Student: The target is the transposon-encoded protein TnpW from Ruminococcus. Its site combines the N-terminal stretch with an acidic helix near the C-terminus.

Target sequence: MSLFRKDKPRKPPADCEGLEVRIESSTCTGEKTIGFFDPNTRKLKYTELVRAQDDIDAFCEKYGVTIKK

The binder is an antibody Fv, numbered sequentially along each chain, and starts as: VH: EVQLVESGGDLVKPGGSLKLSCAASRFNIGKFATSWVRQTPDKRLEWVATILPRPNSIYYPDSVKGRFTISRDNAKNTLYLQMSSLRSEDTAMYYCARALMDYYKYWGQGTSVTVSS VL: DVVMTQTPLSLPVSLGDQASISCRSSQSLLDDDGDNLLHWYLQKPGQSPKVLMYKASNRASGVSDRFSGSGSGTDFTLKISRVEAEDLGVYFCSQTASDQVTFGAGTKLELK

Here is the predicted structure of the unmutated complex.
């Protein structure tokens, strides 16, 4: 088992398995958020504010996900 | 922008001790797995210690287990490597590295440790 | 311990050549989620290693599409479609599929 995956399996929340991770900007404020895209509501779930690359990295580390470009 | 700066490398005699530091900037060192990886004079890379975000999740290879201790001070945003019972085989450039998931996304510039009579 | 074997150890090239570097592991690097936990790093002269590829085939941010990675399980290949001067240095493969991190011995990409 991978050293970096030992403590707890890093997994998306159970209701977000298989969902795409996206970063969205508010059209009003320009604030960026990262979260799991829910195709049914077309909104992000489990959102966190993005101020810098470190916030994106921290979200990815927390949930064991990557953002494809 | 993310930066890791190692310090504390020195010339030491066999059996001696040395403590390395790695100052992190532009990220919270407690949020990511961080490791010490060394490069020996023959240019091979060798992992020597990892601390995961949880405080009690610390791992070493057998080659350094019992002699090296990794630790982290979140208030100072600094990673440490306490080395004892040093041997000539421990001579290397010591890098601090921050992981993202499964790979080392950021590396410091290294600090040189020489163990010689 | 998972042993990583790189070939060749030295790869002399001319600028514009295609280059191919092999990395083989003594155990499968495929994890339960289907990820191949094999990564490539480039160390340019006088510099620290820098991630090039992760999980076999994914390019790190800012890495040219001249680089591609392939393979699964125990056999992995890094290809450079057209070697440029900034590509020269030592390439290391690394595995994180086991409870240890191990590296290949390195492949030095250098001019003829």

How do the two fit together?

Tutor: Every structure and outcome here is a computed prediction, with no assay behind it. I label antibody residues heavy or light, and all others belong to the target. Light CDR-L3 runs along target Met1 to Leu3, both chains surround Phe4, and aspartates pair with Arg5. Heavy CDR-H1 and CDR-H3 meet the helix around Asp54, Asp57 and Glu61. Each variant is compared with the template, the best design so far.

Student: What does light S98E do?

Tutor: The ranking is about the same, so the template stays. Light Ser98 makes a backbone hydrogen bond with Leu3, whereas the glutamate only grazes Met1. A new salt bridge from light Asp99 to Lys6 may compensate.

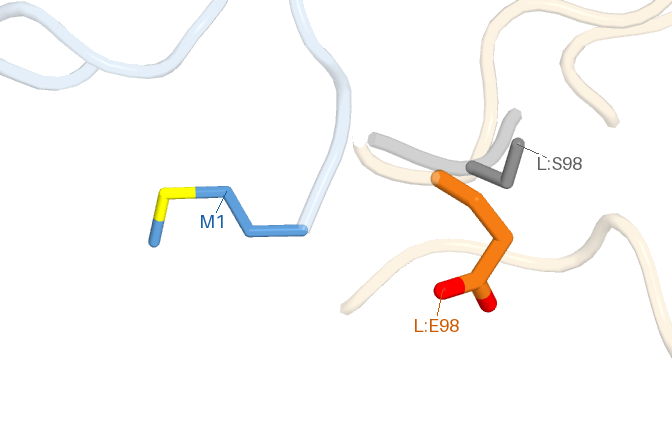
Light S98E near target Met1, with the old side chain gray, the new one orange and target residues blue. Throughout, dashed lines are the polar contacts of just the one model drawn; only those that persist from model to model count as bonds in the text.

Student: And heavy L100H + light T96Y?

Tutor: This variant ranks lower. In the template, heavy Leu100 rests on Asp57, while light Thr96 bonds to Ser2 and lies against Phe4. The variant has no reliable pose, so neither substitution can be singled out.

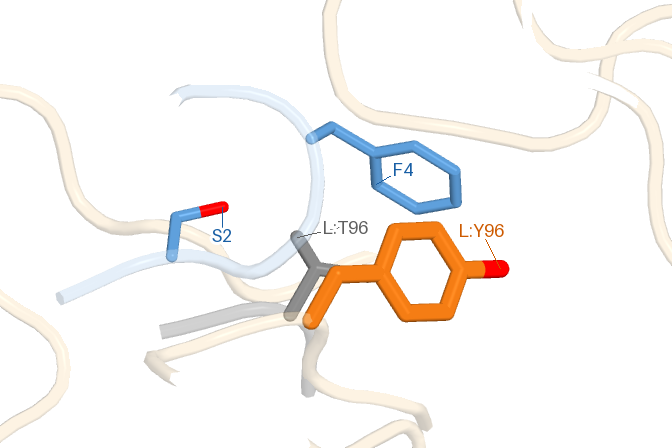
Light T96Y laid onto the earlier pose, beside target Ser2 and Phe4.

Student: What about heavy D102Y + light D35Y?

Tutor: Predicted affinity is essentially unchanged, and the pair is not kept. Both aspartates give up salt bridges to Arg5, as does light Asp31. Light Tyr35 finds no lasting partner, but heavy Tyr102 packs against Ser2 and Arg5 and hydrogen-bonds to the latter, perhaps offsetting the lost charge pairing.

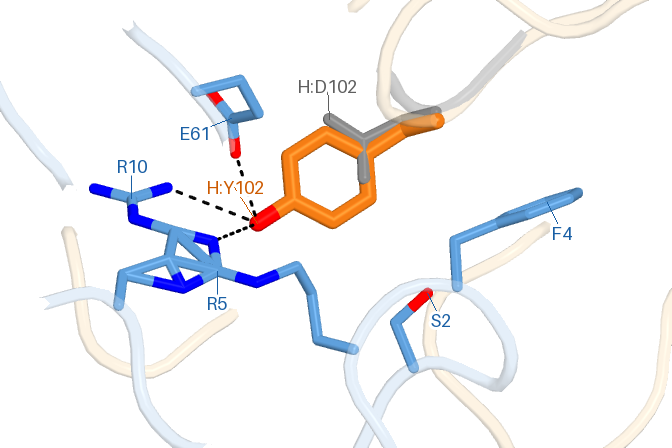
Heavy D102Y with target Ser2, Phe4 and Arg5, the old binder laid onto the new pose.

Student: How does heavy F32T + heavy M101Q fare?

Tutor: It ranks lower. Heavy Phe32 covers Asp57, Ala58 and Glu61, and heavy Met101 has a backbone hydrogen bond to Glu61 and touches Gly64. Polar replacements may cover the helix less well, but there is no dependable pose to confirm this.

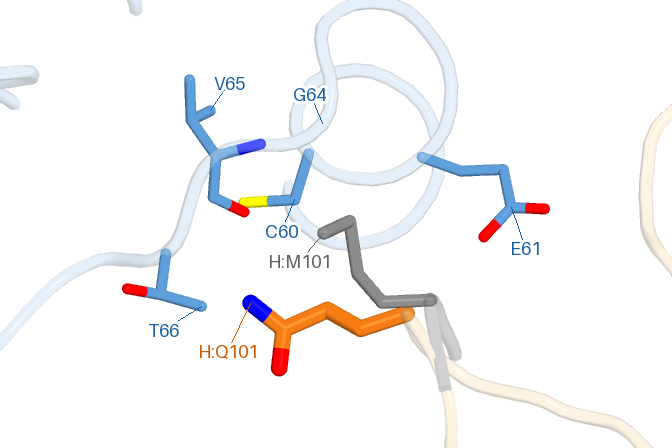
Heavy M101Q laid onto the earlier pose, near target Cys60, Glu61 and Gly64.

Student: What happens with light T96D + light S98D?

Tutor: It ranks about level with the template, which stays. Light Asp96 still engages Ser2 and Phe4 and picks up a backbone bond to Leu3, which light position 98 loses. Contacts also come and go elsewhere, suggesting a rearrangement with no net benefit.

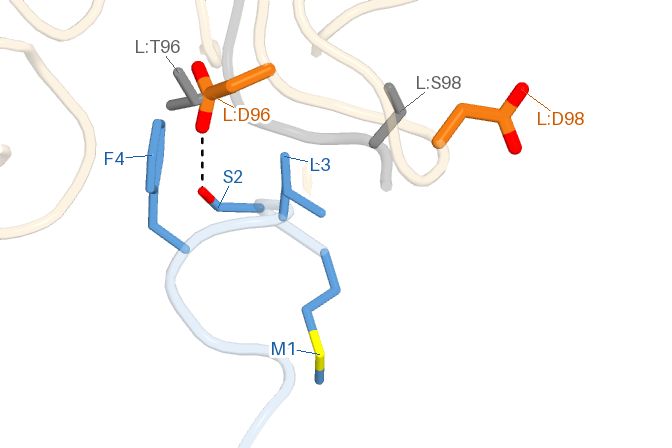
Light T96D + light S98D along target Met1 to Phe4.

Student: And heavy P53R + heavy R54E?

Tutor: Predicted affinity increases, and this becomes the template. Heavy Pro53 has no stable contact, but the arginine forms salt bridges with Asp7 and Glu61 and bonds to the Lys8 backbone, despite the positive Arg10 nearby. Heavy position 54 trades packing on Asp7 for a backbone hydrogen bond to it and packing on Lys8. Heavy Met101 also gains a backbone bond to Arg10. Linking both parts of the site through one arginine is a plausible reason, although neither substitution is tested alone.

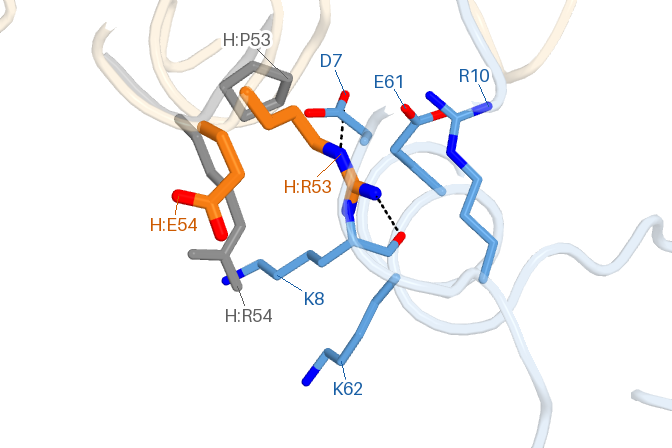
Heavy P53R + heavy R54E among target Asp7, Lys8, Arg10 and Glu61.

Student: What does light L37M do?

Tutor: Predicted affinity decreases. Light Leu37 lies against Arg5, which methionine hardly reaches, and the salt bridge from light Asp35 to Arg5 disappears. The branched leucine may support that arrangement better than a flexible chain.

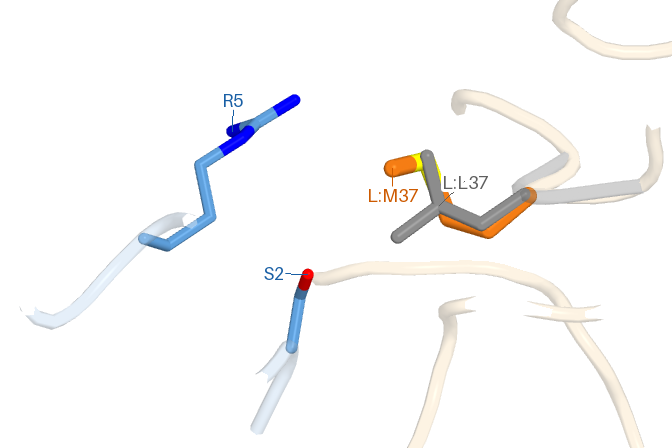
Light L37M near target Ser2 and Arg5, the old binder laid onto the new pose.

Student: How about heavy N28T + light A97M?

Tutor: That ranks lower. Heavy position 28 loses a faint contact with Asp54, while light Met97 keeps alanine's backbone bond to Ser2. Heavy Met101 lets go of Arg10 and light Leu37 of Arg5, but these shifts reveal no clear cause.

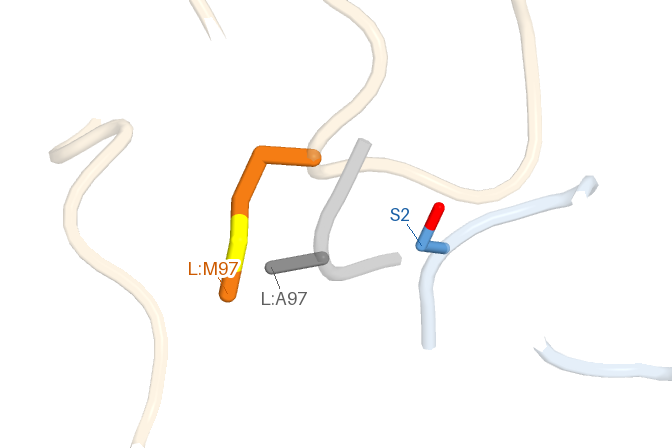
Light A97M beside target Ser2.

Student: And heavy T50Y?

Tutor: It ranks far lower. Heavy Thr50 sits against Leu3, as do heavy Trp47 and heavy Tyr59. Another large ring probably leaves too little room for the target's leucine, though the variant yields no trustworthy pose.

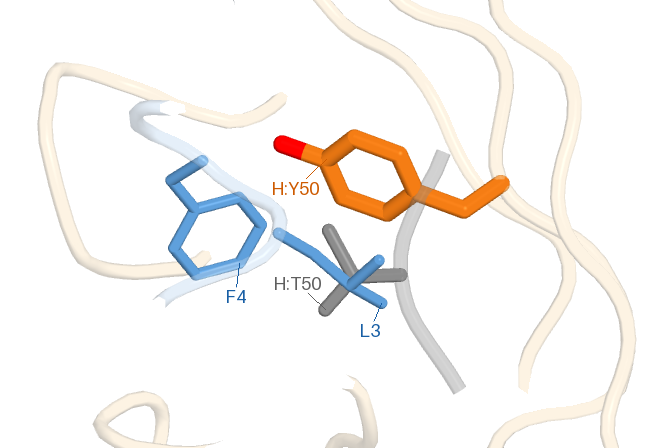
Heavy T50Y with target Leu3 and Phe4.

Student: What comes of light D99Y?

Tutor: Predicted affinity goes down. Light Asp99 pairs backbone to backbone with Met1, while tyrosine instead packs and hydrogen-bonds with Lys6. Heavy Tyr59 loses its own contact with Lys6, and heavy Glu54 its bond to Asp7, so the new interaction seems to cost more than it adds.

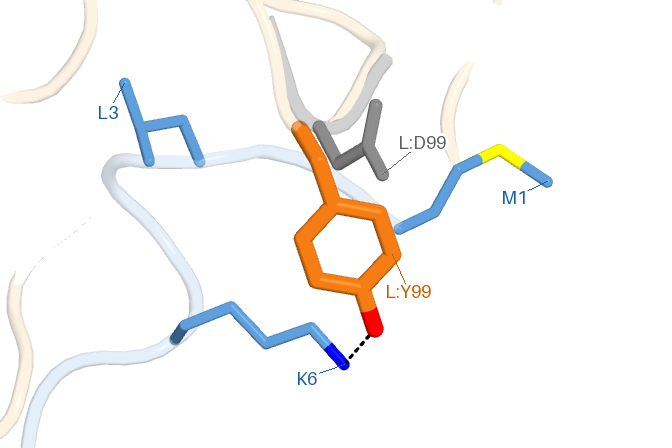
Light D99Y with target Met1, Leu3 and Lys6, the old binder laid onto the new pose.

Student: What about light T96D alone?

Tutor: The variant ranks lower. Aspartate keeps the Phe4 packing but exchanges threonine's bond to Ser2 for a backbone bond to Leu3, and light Ala97 releases Ser2 too. A looser hold on Ser2 may matter, since light Asp96 does bond to it in the earlier, neutral pair.

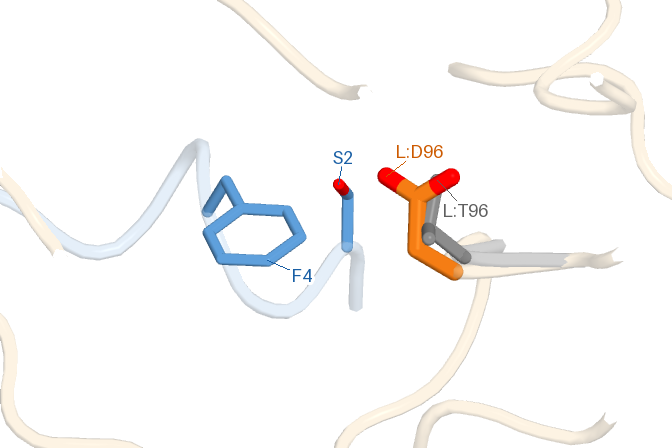
Light T96D beside target Ser2 and Phe4, the old binder laid onto the new pose.

Student: And light T96V?

Tutor: This also ranks lower. Valine resembles threonine without the hydroxyl and preserves the Ser2 and Phe4 contacts. The losses are distant: heavy Phe32 leaves Asp57 and Glu61, and heavy Arg53 loses its salt bridge to Glu61. The pose may shift, but local contacts do not explain why.

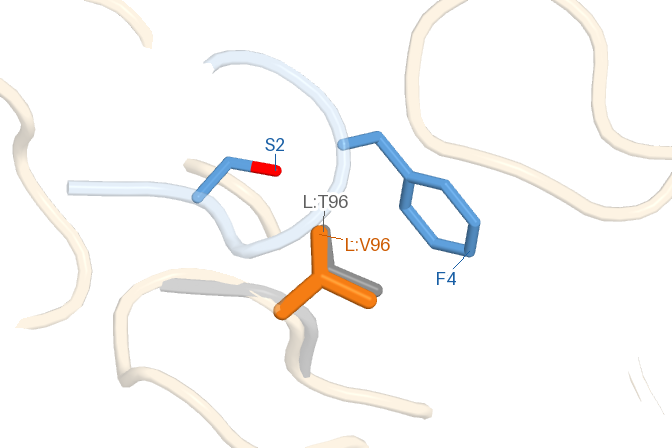
Light T96V beside target Ser2 and Phe4, the old binder laid onto the new pose.

Student: How does heavy K31R do?

Tutor: It ranks higher and is carried forward. The lysine only brushes Glu61, and the arginine only brushes Ala58 and Glu61, so direct contacts hardly account for the gain. Arginine's broad, positive end may suit the acidic helix better.

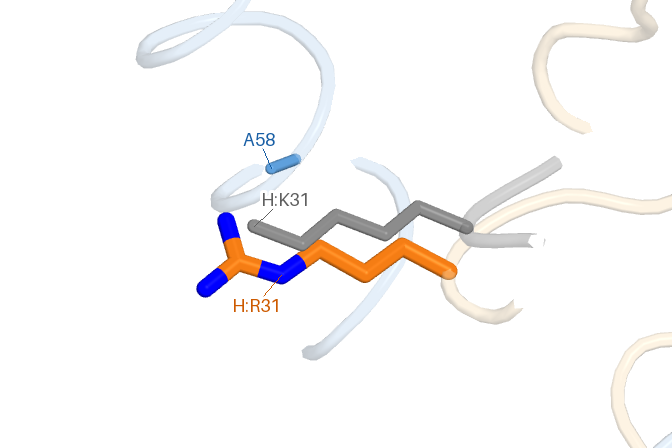
Heavy K31R near target Ala58.

Student: What about heavy S57D + light T96E?

Tutor: Predicted affinity decreases sharply. Heavy Ser57 has no persistent contact in this template, and aspartate there puts a negative charge near target Asp7. Light Glu96 still meets Ser2 and Phe4 and adds a backbone bond to Leu3, but light Asp99 loses Met1 and heavy Arg98 its salt bridge to Asp54. Charge repulsion may contribute, though the two effects cannot be separated.

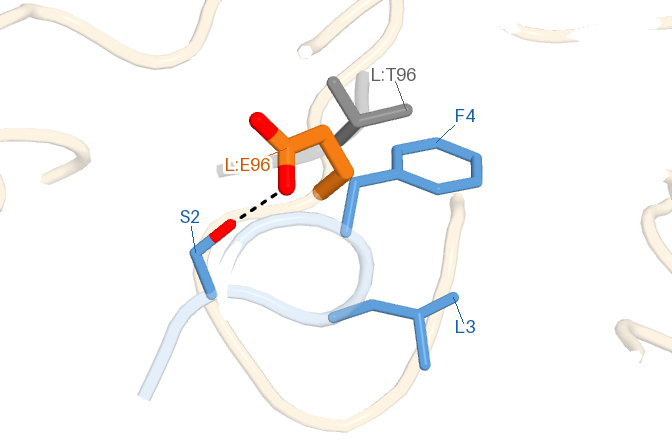
Light T96E with target Ser2, Leu3 and Phe4.

Student: And heavy F27S?

Tutor: Predicted affinity increases, making this the template. Where phenylalanine simply leans on Asp54, serine hydrogen-bonds to it. Heavy Asn28 adds a backbone bond to Asp54, heavy Phe32 packs against it, and heavy Arg98 settles onto Asp57. A small hydroxyl likely suits the carboxylate better than a ring and lets its neighbors approach.

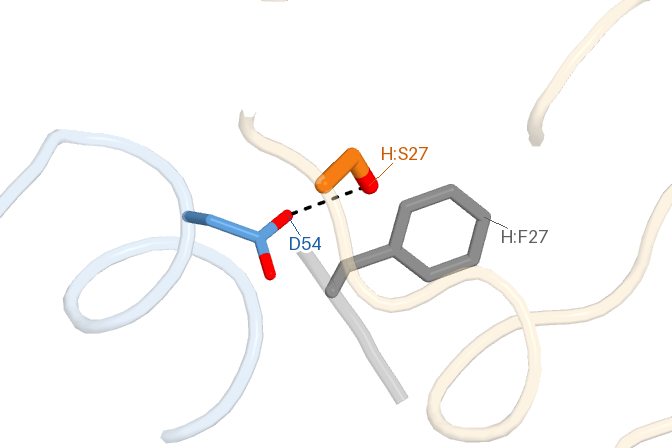
Heavy F27S beside target Asp54.

Student: What does heavy R98Y do?

Tutor: It ranks far lower. Heavy Arg98 forms salt bridges with Asp54 and Asp57, whereas tyrosine makes no sustained contact. Heavy Asn28, heavy Arg31 and heavy Phe32 all lose interactions with Asp54 too, suggesting that this positive charge anchors the helix.

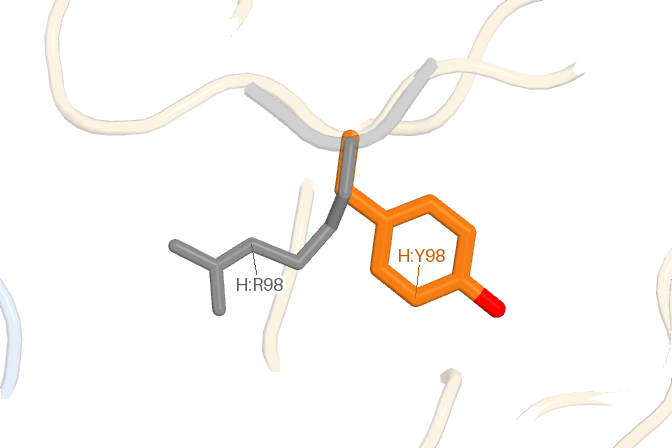
Heavy R98Y, the old binder laid onto the new pose, with no target residue close enough to draw.

Student: How about light A97M + light S98E?

Tutor: There is a large decrease in predicted affinity. Light position 97 loses its backbone bond to Ser2 and merely skims Met1, while light Glu98 keeps the Leu3 backbone bond and adds one to Met1. Heavy Arg53 and heavy Glu54 also lose Lys8. Both variants containing light A97M rank lower, but neither isolates it.

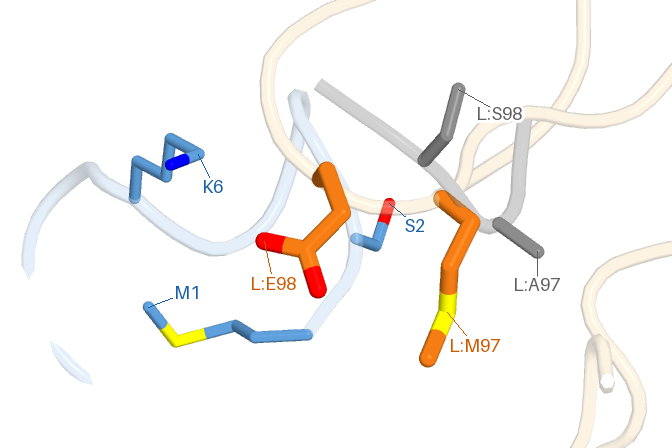
Light A97M + light S98E near target Met1, Ser2 and Lys6.

Student: And heavy S27N + light L37Y?

Tutor: This ranks lower. Heavy Asn27 lacks serine's hydrogen bond to Asp54, heavy Asn28 loses its bond there, and heavy Arg31 loses salt bridges to Asp54 and Asp55. Light Tyr37 gives up only leucine's marginal contacts with Ser2 and Arg5. The losses at the helix look more important, but either substitution could be responsible.

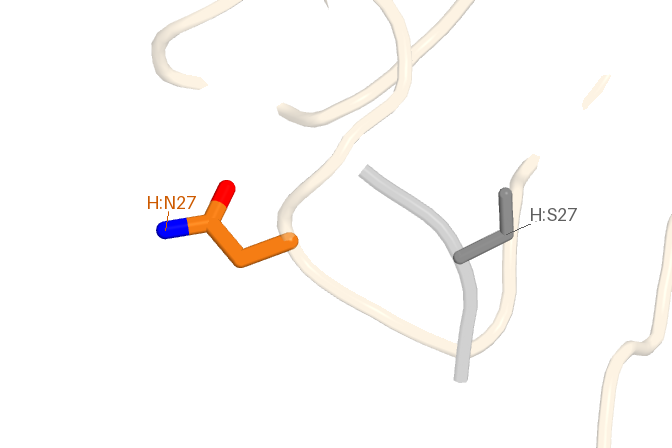
Heavy S27N, the old binder laid onto the new pose, with no target residue close enough to draw.

Student: Which design is best overall?

Tutor: The one carrying heavy F27S + heavy K31R + heavy P53R + heavy R54E. It ranks far higher than the start, and its interface is predicted with confidence.

Its sequence is: VH: EVQLVESGGDLVKPGGSLKLSCAASRSNIGRFATSWVRQTPDKRLEWVATILREPNSIYYPDSVKGRFTISRDNAKNTLYLQMSSLRSEDTAMYYCARALMDYYKYWGQGTSVTVSS VL: DVVMTQTPLSLPVSLGDQASISCRSSQSLLDDDGDNLLHWYLQKPGQSPKVLMYKASNRASGVSDRFSGSGSGTDFTLKISRVEAEDLGVYFCSQTASDQVTFGAGTKLELK

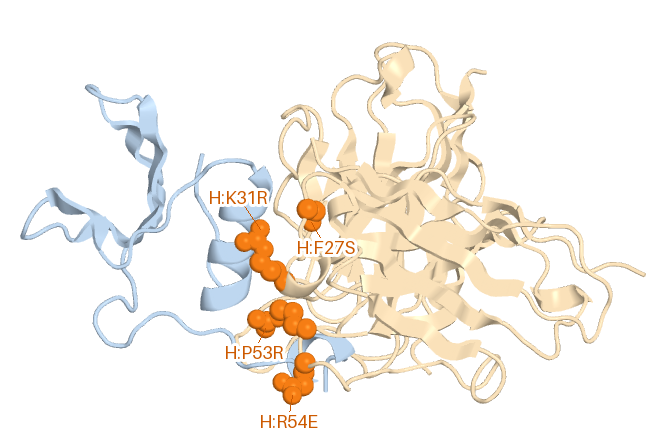
The final complex, with the target pale blue, the binder pale orange and side chains that differ from the start as orange spheres.

Student: So what does this target want from a binder?

Tutor: At the acidic helix, the predictions favor positive charges and hydrogen-bond donors. Heavy Arg98 pairs with Asp54 and Asp57, heavy Arg31 with Asp54 and Asp55, and heavy Lys105 with Asp57, while a small serine at heavy 27 bonds to Asp54. Heavy Arg53, introduced together with heavy Glu54, links Glu61 to Asp7. Heavy Phe32, heavy Leu100 and heavy Met101 supply nonpolar packing.

At the N-terminus, they favor keeping the starting fit: compact threonines at heavy 50 by Leu3 and light 96 by Phe4, backbone pairing from light CDR-L3, and leucine at light 37 near the aspartates around Arg5.

They disfavor bulk at heavy 50, loss of the arginine at heavy 98 and, less certainly, an acid at heavy 57 facing Asp7. No variant altering the light chain ranks higher, even when it gains contacts, so each new contact needs weighing against those it displaces.